Engineer: The target is dihydroorotate dehydrogenase from Bacillota, or possibly one domain of it: MNILIVGGDRLDNIKNKLNKCGINKVNHITGRKKGDKKIEIPKNTDVVLVLTDFIGHSMTEIIKKQSKKNHTLIMFSKRSWICIEENIKNIFID

The starting binder is an antibody Fv, numbered sequentially along each chain: VH: EVQLVESGGGLVQPGRSLRLSCTASGFDFEDYSMDWVRQAPGKGLEWVAEIDNEFFDYHTEYAESVKGRFTISRDDSKSIVYLQMNSLRTEDTALYYCTRTFSLSIYSGIKLGMDVWGKGTTVTVSS VL: DIQMTQSPSSVSASVGDRVTITCRASQSIFKLLNWYQQKPGKAPKLLIYKASTLQSGVPSRFSGSGSGTDFTLTISSLQPEDFASYFCQQSRSNRFTFGGGTKVEME

Backbone model:
Amino acid sequence: MNILIVGGDRLDNIKNKLNKCGINKVNHITGRKKGDKKIEIPKNTDVVLVLTDFIGHSMTEIIKKQSKKNHTLIMFSKRSWICIEENIKNIFID
Amino acid sequence: EVQLVESGGGLVQPGRSLRLSCTASGFDFEDYSMDWVRQAPGKGLEWVAEIDNEFFDYHTEYAESVKGRFTISRDDSKSIVYLQMNSLRTEDTALYYCTRTFSLSIYSGIKLGMDVWGKGTTVTVSS
Amino acid sequence: DIQMTQSPSSVSASVGDRVTITCRASQSIFKLLNWYQQKPGKAPKLLIYKASTLQSGVPSRFSGSGSGTDFTLTISSLQPEDFASYFCQQSRSNRFTFGGGTKVEME
């Protein structure tokens, strides 16, 4: 399973907790890159997690549009691990 | 009471058009994705179309069998979802259900299920 | 599109029987699999979502399991009101698809 995290400058805690759930294919885009309109969701991405505290409006619109075009699952969350862990386990983990 | 009421079905000739309406009540219509599902007589369920909420810019998706002929739309101020059906064929004959689809949250594209169904409106396409 | 293959197409059973219906997806849908019940002349009703979560008001004799491509719906002790058709449906893709249905009928 491939997850893309969008937003946040440092993901050490979230990335470590995802690894403990058995998710080791984690990509990250900071979402603070100005003027980069060439950002693309990697085509093998199963789910995009958008960290709402750290992403700009234009990046949000780009990611929403690409998620719909590619049939990529998307969720918007604050950095609460409890909410992220429960959703990841209930939907994605065997 | 949460309710969906379909209308606009009828008997039409092939090649003609028909517009279905679905009036929603008892819930915050603007927060949900809305779908159309059809069932031909004696057959199973076939998903037809979906329209997302405003957060996803009212994104629409269509079954391949209807793409280019059918258009789903919504009016949040009236709590109505529509299905414009053009170039109708005999194989479009079915009972058409309006459904409410709930997601992980109003800001998530992860759809969980169709938890509210109308009673349907019958469309018969026959010479 | 993700194809959903449901089996059996029909099953004859008696009250009290354990009934198992299977659904297979053409690719992984994780746990994004729903089960619906439809009685004759009625609209479908959501029974189970996320493969195993019972919708409110659904009796505990219904259970769902599976992930990835293989899923089951189980009725542990069939009741008279459970004679109906059952459909699986995936929501992994933006374009939903249903299984072909399983009719559970009295033996």

How does it sit?

Analyst: All structures and binding effects here come from computation, not laboratory measurement. Heavy Leu104 and Ile110, with light Phe30 and Leu32, cover a hydrophobic patch formed by target Leu73, Met75, Ile91 and Phe92. Heavy Phe55 and Phe56 lie against target Lys64, while heavy Asp52 forms a salt bridge with target Lys68. Light Arg92 pairs with target Asp46, and its loop gathers around target His71.

Engineer: Which direction does binding move with light leucine 32 to tyrosine?

Analyst: Sharply downward, in the prediction. Light Leu32 rests against target Leu73 and Ile91, which may leave little room for a large ring with a polar tip. That is an inference, since this candidate cannot be placed reliably on the target.

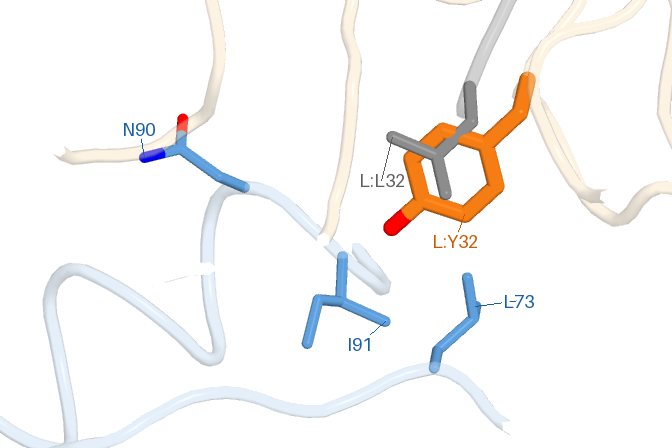
Light leucine 32 to tyrosine, with the old side chain gray, the new one orange, and target Leu73, Asn90 and Ile91 blue. Each close-up shows one of several predicted models, with close polar atoms joined by dashes; some don't hold up in repeat predictions, and the text doesn't count them.

Engineer: Would ordering light leucine 32 to phenylalanine give me a better binder than I have now?

Analyst: No, a worse one is predicted. The ring keeps both of leucine's partners and adds target Phe92, but heavy Leu104 loses target Met75, and light Lys31 loses its hydrogen bond to the target Ile93 backbone. Both aromatic swaps fare poorly, suggesting a problem of size or shape.

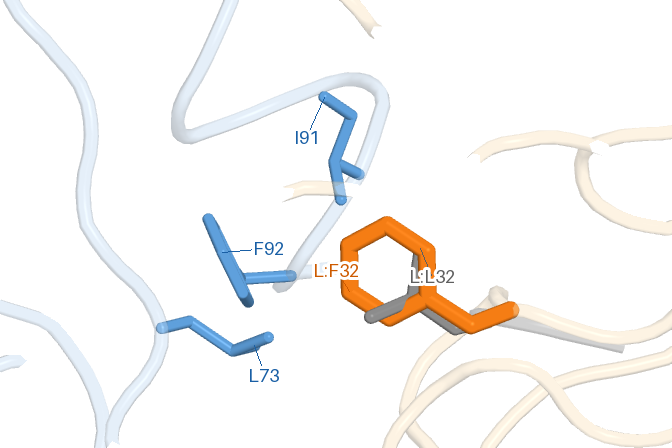
Light leucine 32 to phenylalanine, beside target Leu73, Ile91 and Phe92.

Engineer: Does heavy aspartate 52 to leucine, with light arginine 92 to phenylalanine, make the association less stable?

Analyst: Yes, the modelled association is far less stable. The swaps remove the charges that pair with target Lys68 and Asp46, and hydrophobic side chains cannot form those salt bridges. No trustworthy structure emerges, and neither swap can be blamed alone.

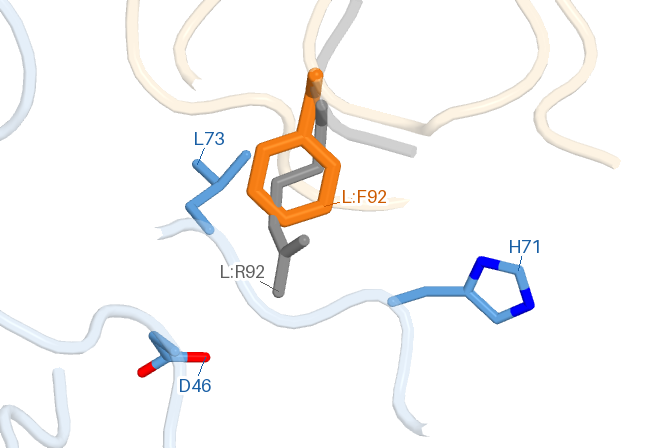
Light arginine 92 to phenylalanine, with target Asp46, His71 and Leu73.

Engineer: What is the expected affinity change for heavy histidine 59 to glutamate plus light lysine 31 to asparagine?

Analyst: A decrease is expected. Heavy Glu59 touches target Lys68 as histidine does, without forming a salt bridge. Light Asn31 still hydrogen-bonds to target Ile91 but gives up lysine's contacts with target Ile93 and Asp94. Shorter reach may matter, though the swaps are not separated.

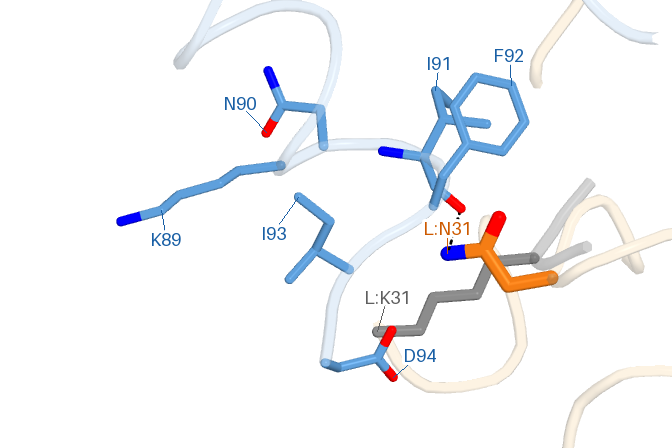
Light lysine 31 to asparagine, along the target stretch from Lys89 to Asp94.

Engineer: Say whether heavy histidine 59 to glutamate hurts or helps when paired with light phenylalanine 30 to valine.

Analyst: The pair hurts predicted binding badly. Heavy Glu59 now does form a salt bridge with target Lys68, but heavy Asp52 loses its own. Light Val30 keeps target Phe92 while losing the ring's contacts with target Met1 and Asp46. Other salt bridges appear, yet they apparently cannot offset the losses.

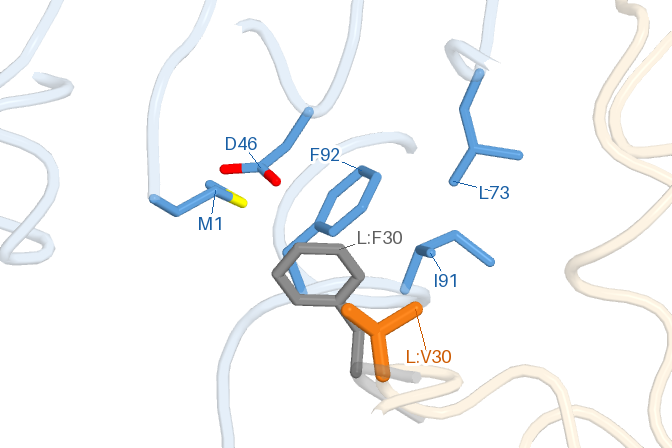
Light phenylalanine 30 to valine, with target Met1, Asp46 and Phe92.

Engineer: Is heavy isoleucine 110 to methionine predicted to strengthen or weaken binding?

Analyst: Neither; predicted binding stays about the same. Methionine retains target Leu73, Met75 and Phe92, and trades target Ile74 for Val47. A flexible hydrophobic chain seems to cover the patch comparably. The starting design remains the best design so far.

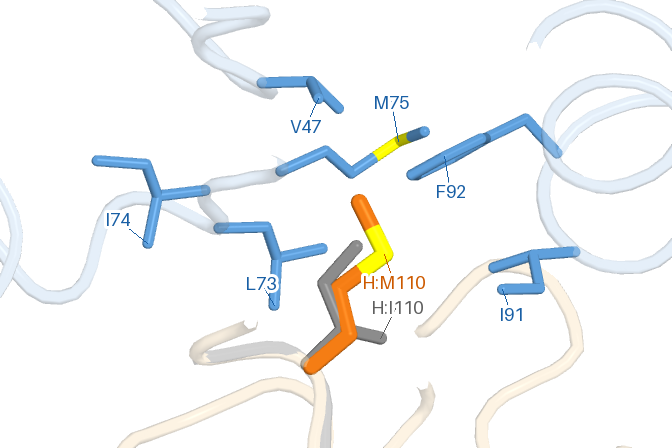
Heavy isoleucine 110 to methionine, among target Val47, Leu73, Ile74, Met75 and Phe92.

Engineer: Which way does binding move with heavy isoleucine 110 to leucine and light phenylalanine 30 to isoleucine?

Analyst: Downward, as computed. Heavy Leu110 keeps target Met75 and gains Ile91, but leaves target Leu73, Ile74 and Phe92. Light Ile30 no longer reaches target Asp46, and hydrogen bonds to the target backbone at Ile74 and Ile91 disappear. Both swaps stay hydrophobic, so shape probably matters at one or both positions.

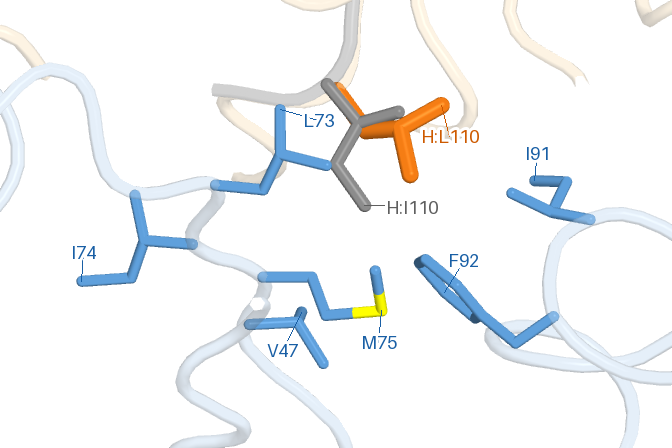
Heavy isoleucine 110 to leucine, among target Leu73, Ile74, Met75, Ile91 and Phe92.

Engineer: Would heavy serine 105 to arginine give me a better binder?

Analyst: Yes, a better binder is predicted. Serine has no lasting partner, whereas the long, positive arginine reaches from CDR-H3 to form a salt bridge with target Glu86. That seems to outweigh heavy Leu104 losing target Met75. This candidate becomes the best design so far.

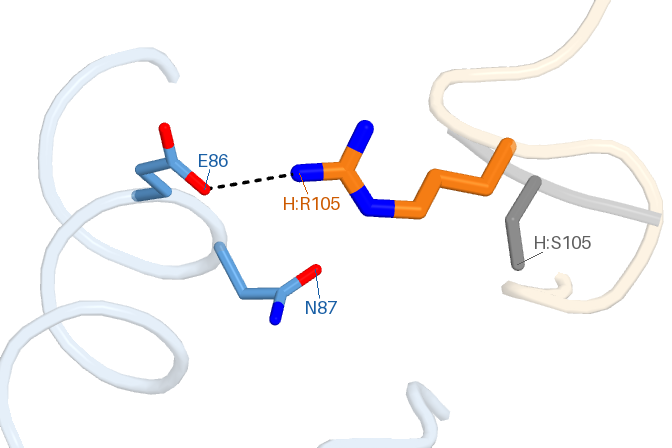
Heavy serine 105 to arginine, near target Glu86 and Asn87.

Engineer: Does heavy phenylalanine 56 to methionine make that complex less stable?

Analyst: Yes, its computed stability falls. The ring spans target Lys64, Lys68 and Ile74, while methionine offers only a hydrogen bond from its backbone to target Lys68. A broad, flat ring probably fits better against the lysines' hydrocarbon stems.

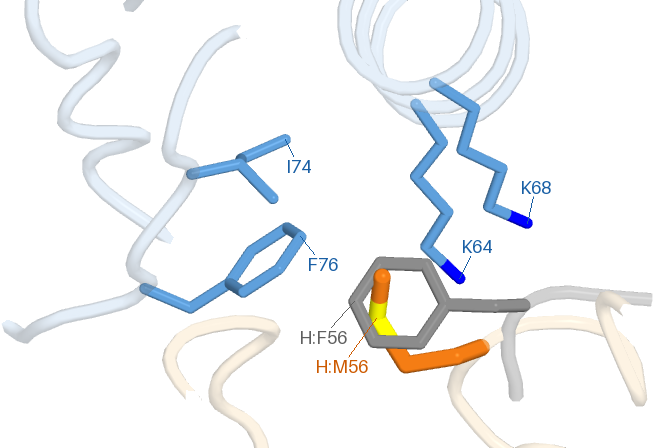
Heavy phenylalanine 56 to methionine, with target Lys64, Lys68, Ile74 and Phe76.

Engineer: What affinity change should I expect from heavy tyrosine 107 to proline with heavy lysine 111 to arginine?

Analyst: A predicted increase. Heavy Tyr107 only grazes target Phe76, and heavy Lys111 sits near the similarly positive target Lys68. Neither replacement holds a consistent contact, and light Asn94 loses contacts with target Lys68 and His71. Proline may stiffen the loop, or repulsion may ease, but the contacts do not settle it. Both swaps carry forward.

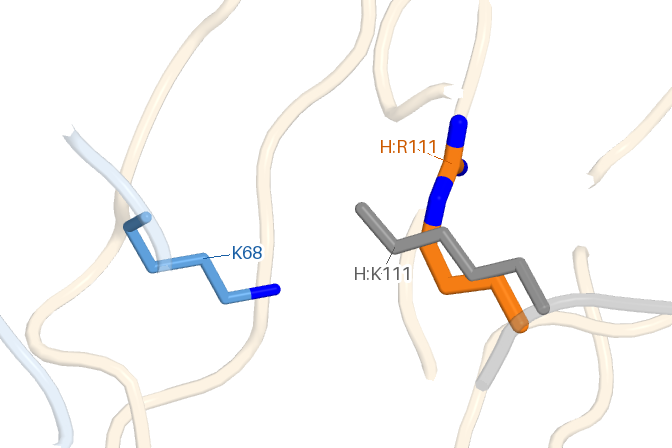
Heavy lysine 111 to arginine, with target Lys68.

Engineer: Tell me whether heavy phenylalanine 55 to tyrosine hurts or helps.

Analyst: Neither, by prediction. Either ring lies against target Lys64 and Phe76, with the same backbone hydrogen bond to that lysine. The added hydroxyl finds no target partner, and phenylalanine stays.

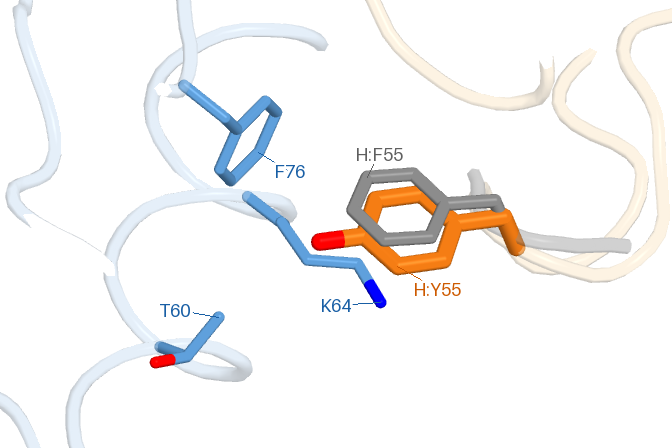
Heavy phenylalanine 55 to tyrosine, beside target Thr60, Lys64 and Phe76.

Engineer: Is heavy leucine 112 to isoleucine predicted to strengthen or weaken binding?

Analyst: Neither; predicted binding is essentially level. Both isomers merely brush target Ile91, so moving the branch point changes little. The best design so far keeps leucine.

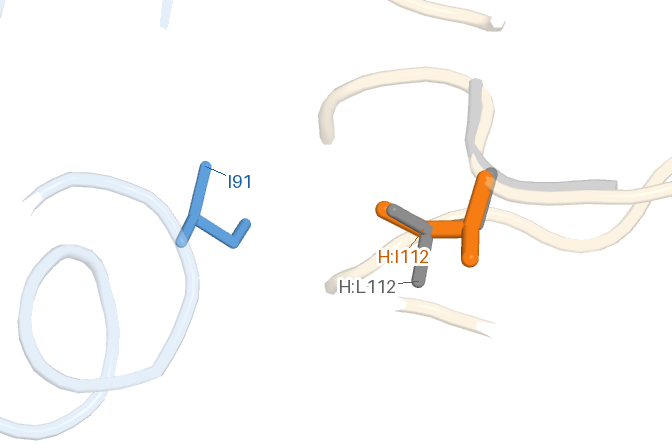
Heavy leucine 112 to isoleucine, near target Ile91.

Engineer: Where does binding go with light arginine 92 to leucine and light asparagine 94 to histidine?

Analyst: Steeply downward, as modelled. Light Leu92 still meets target Leu73 but cannot keep arginine's salt bridge with target Asp46. Light His94 loses asparagine's faint contact with target Lys68, and light Leu32 slips off target Leu73. New CDR-H3 contacts apparently do not compensate, and either swap could contribute.

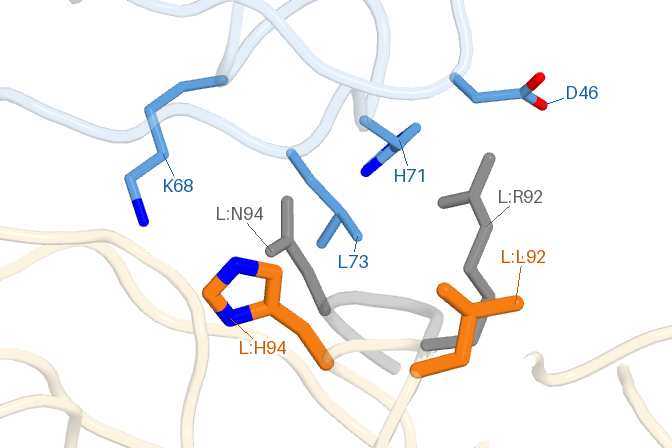
Light arginine 92 to leucine and light asparagine 94 to histidine, with target Asp46, Lys68, His71 and Leu73.

Engineer: Would ordering heavy leucine 112 to isoleucine together with light arginine 95 to serine give me a better binder?

Analyst: Yes, the prediction is a better binder. Before and after, these positions only skim target Ile91 and His71, respectively. Elsewhere, light Ser93 gains a hydrogen bond to target His71, heavy Glu61 settles against that histidine, and light Phe30 reaches target Ile91. Since the heavy swap alone is neutral, serine probably makes the difference, alone or in combination, perhaps by leaving its neighbours room. Both swaps are kept.

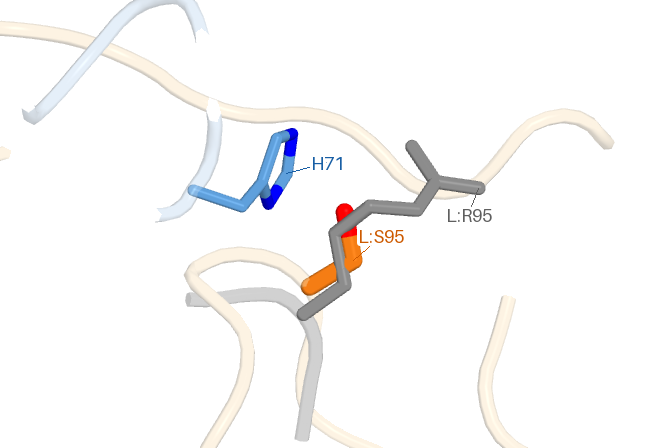
Light arginine 95 to serine, near target His71.

Engineer: Does heavy isoleucine 106 to glycine make the association less stable?

Analyst: No, modelled stability is about the same. Neither residue keeps hold of the target, so the side chain appears dispensable for binding. The swap is not adopted.

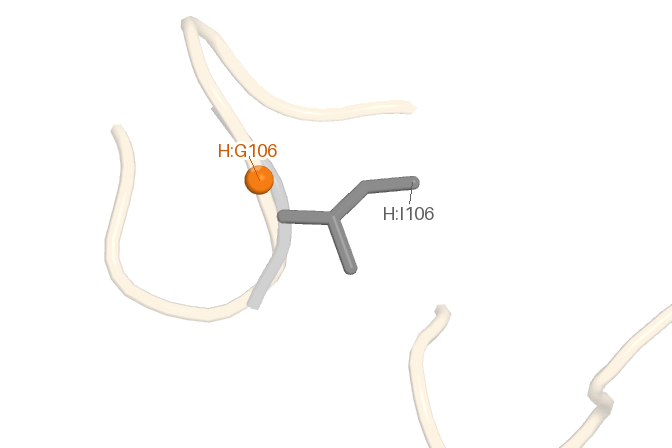
Heavy isoleucine 106 to glycine, with no target residue close enough to draw.

Engineer: Which design is best overall?

Analyst: The one combining heavy serine 105 to arginine, tyrosine 107 to proline, lysine 111 to arginine and leucine 112 to isoleucine with light arginine 95 to serine. It is predicted to bind far better than the start, and its interface is modelled with confidence.

Its sequence is: VH: EVQLVESGGGLVQPGRSLRLSCTASGFDFEDYSMDWVRQAPGKGLEWVAEIDNEFFDYHTEYAESVKGRFTISRDDSKSIVYLQMNSLRTEDTALYYCTRTFSLRIPSGIRIGMDVWGKGTTVTVSS VL: DIQMTQSPSSVSASVGDRVTITCRASQSIFKLLNWYQQKPGKAPKLLIYKASTLQSGVPSRFSGSGSGTDFTLTISSLQPEDFASYFCQQSRSNSFTFGGGTKVEME

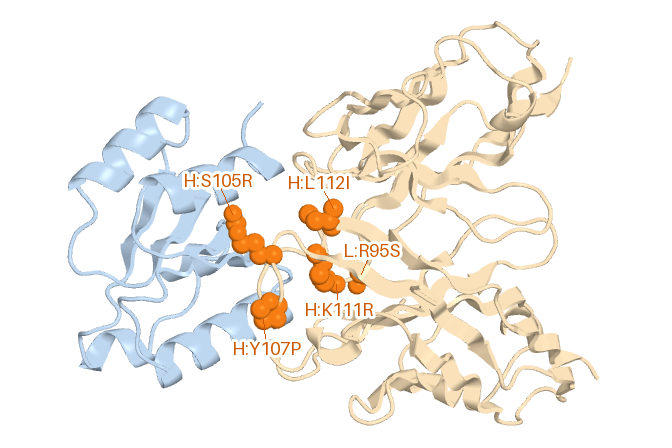
The whole final complex, with the target pale blue, the binder pale orange, and side chains that differ from the start as orange spheres.

Engineer: What does this target want from a binder?

Analyst: The predictions favor well-fitted hydrophobic cover over target Leu73, Met75, Ile91 and Phe92: isoleucine or methionine at heavy 110, leucine at light 32, and probably phenylalanine at light 30. Along the target helix bearing Lys64 and Lys68, they favor phenylalanine at heavy 56 and accept phenylalanine or tyrosine at heavy 55.

Around that core, they favor arginine at heavy 105 opposite target Glu86, and probably a small residue at light 95 near target His71. Heavy Pro107 and Arg111 are supported only as a pair, and that arginine sits near the like charge of target Lys68 in the final model.

Paired swaps also argue for keeping heavy Asp52, light Lys31 and light Arg92, although the final model has light Arg92 holding target Leu73 and the His71 backbone without its salt bridge. The predictions discourage aromatic bulk at light 32, giving up the ring at heavy 56, and replacing charged contacts with hydrophobic side chains.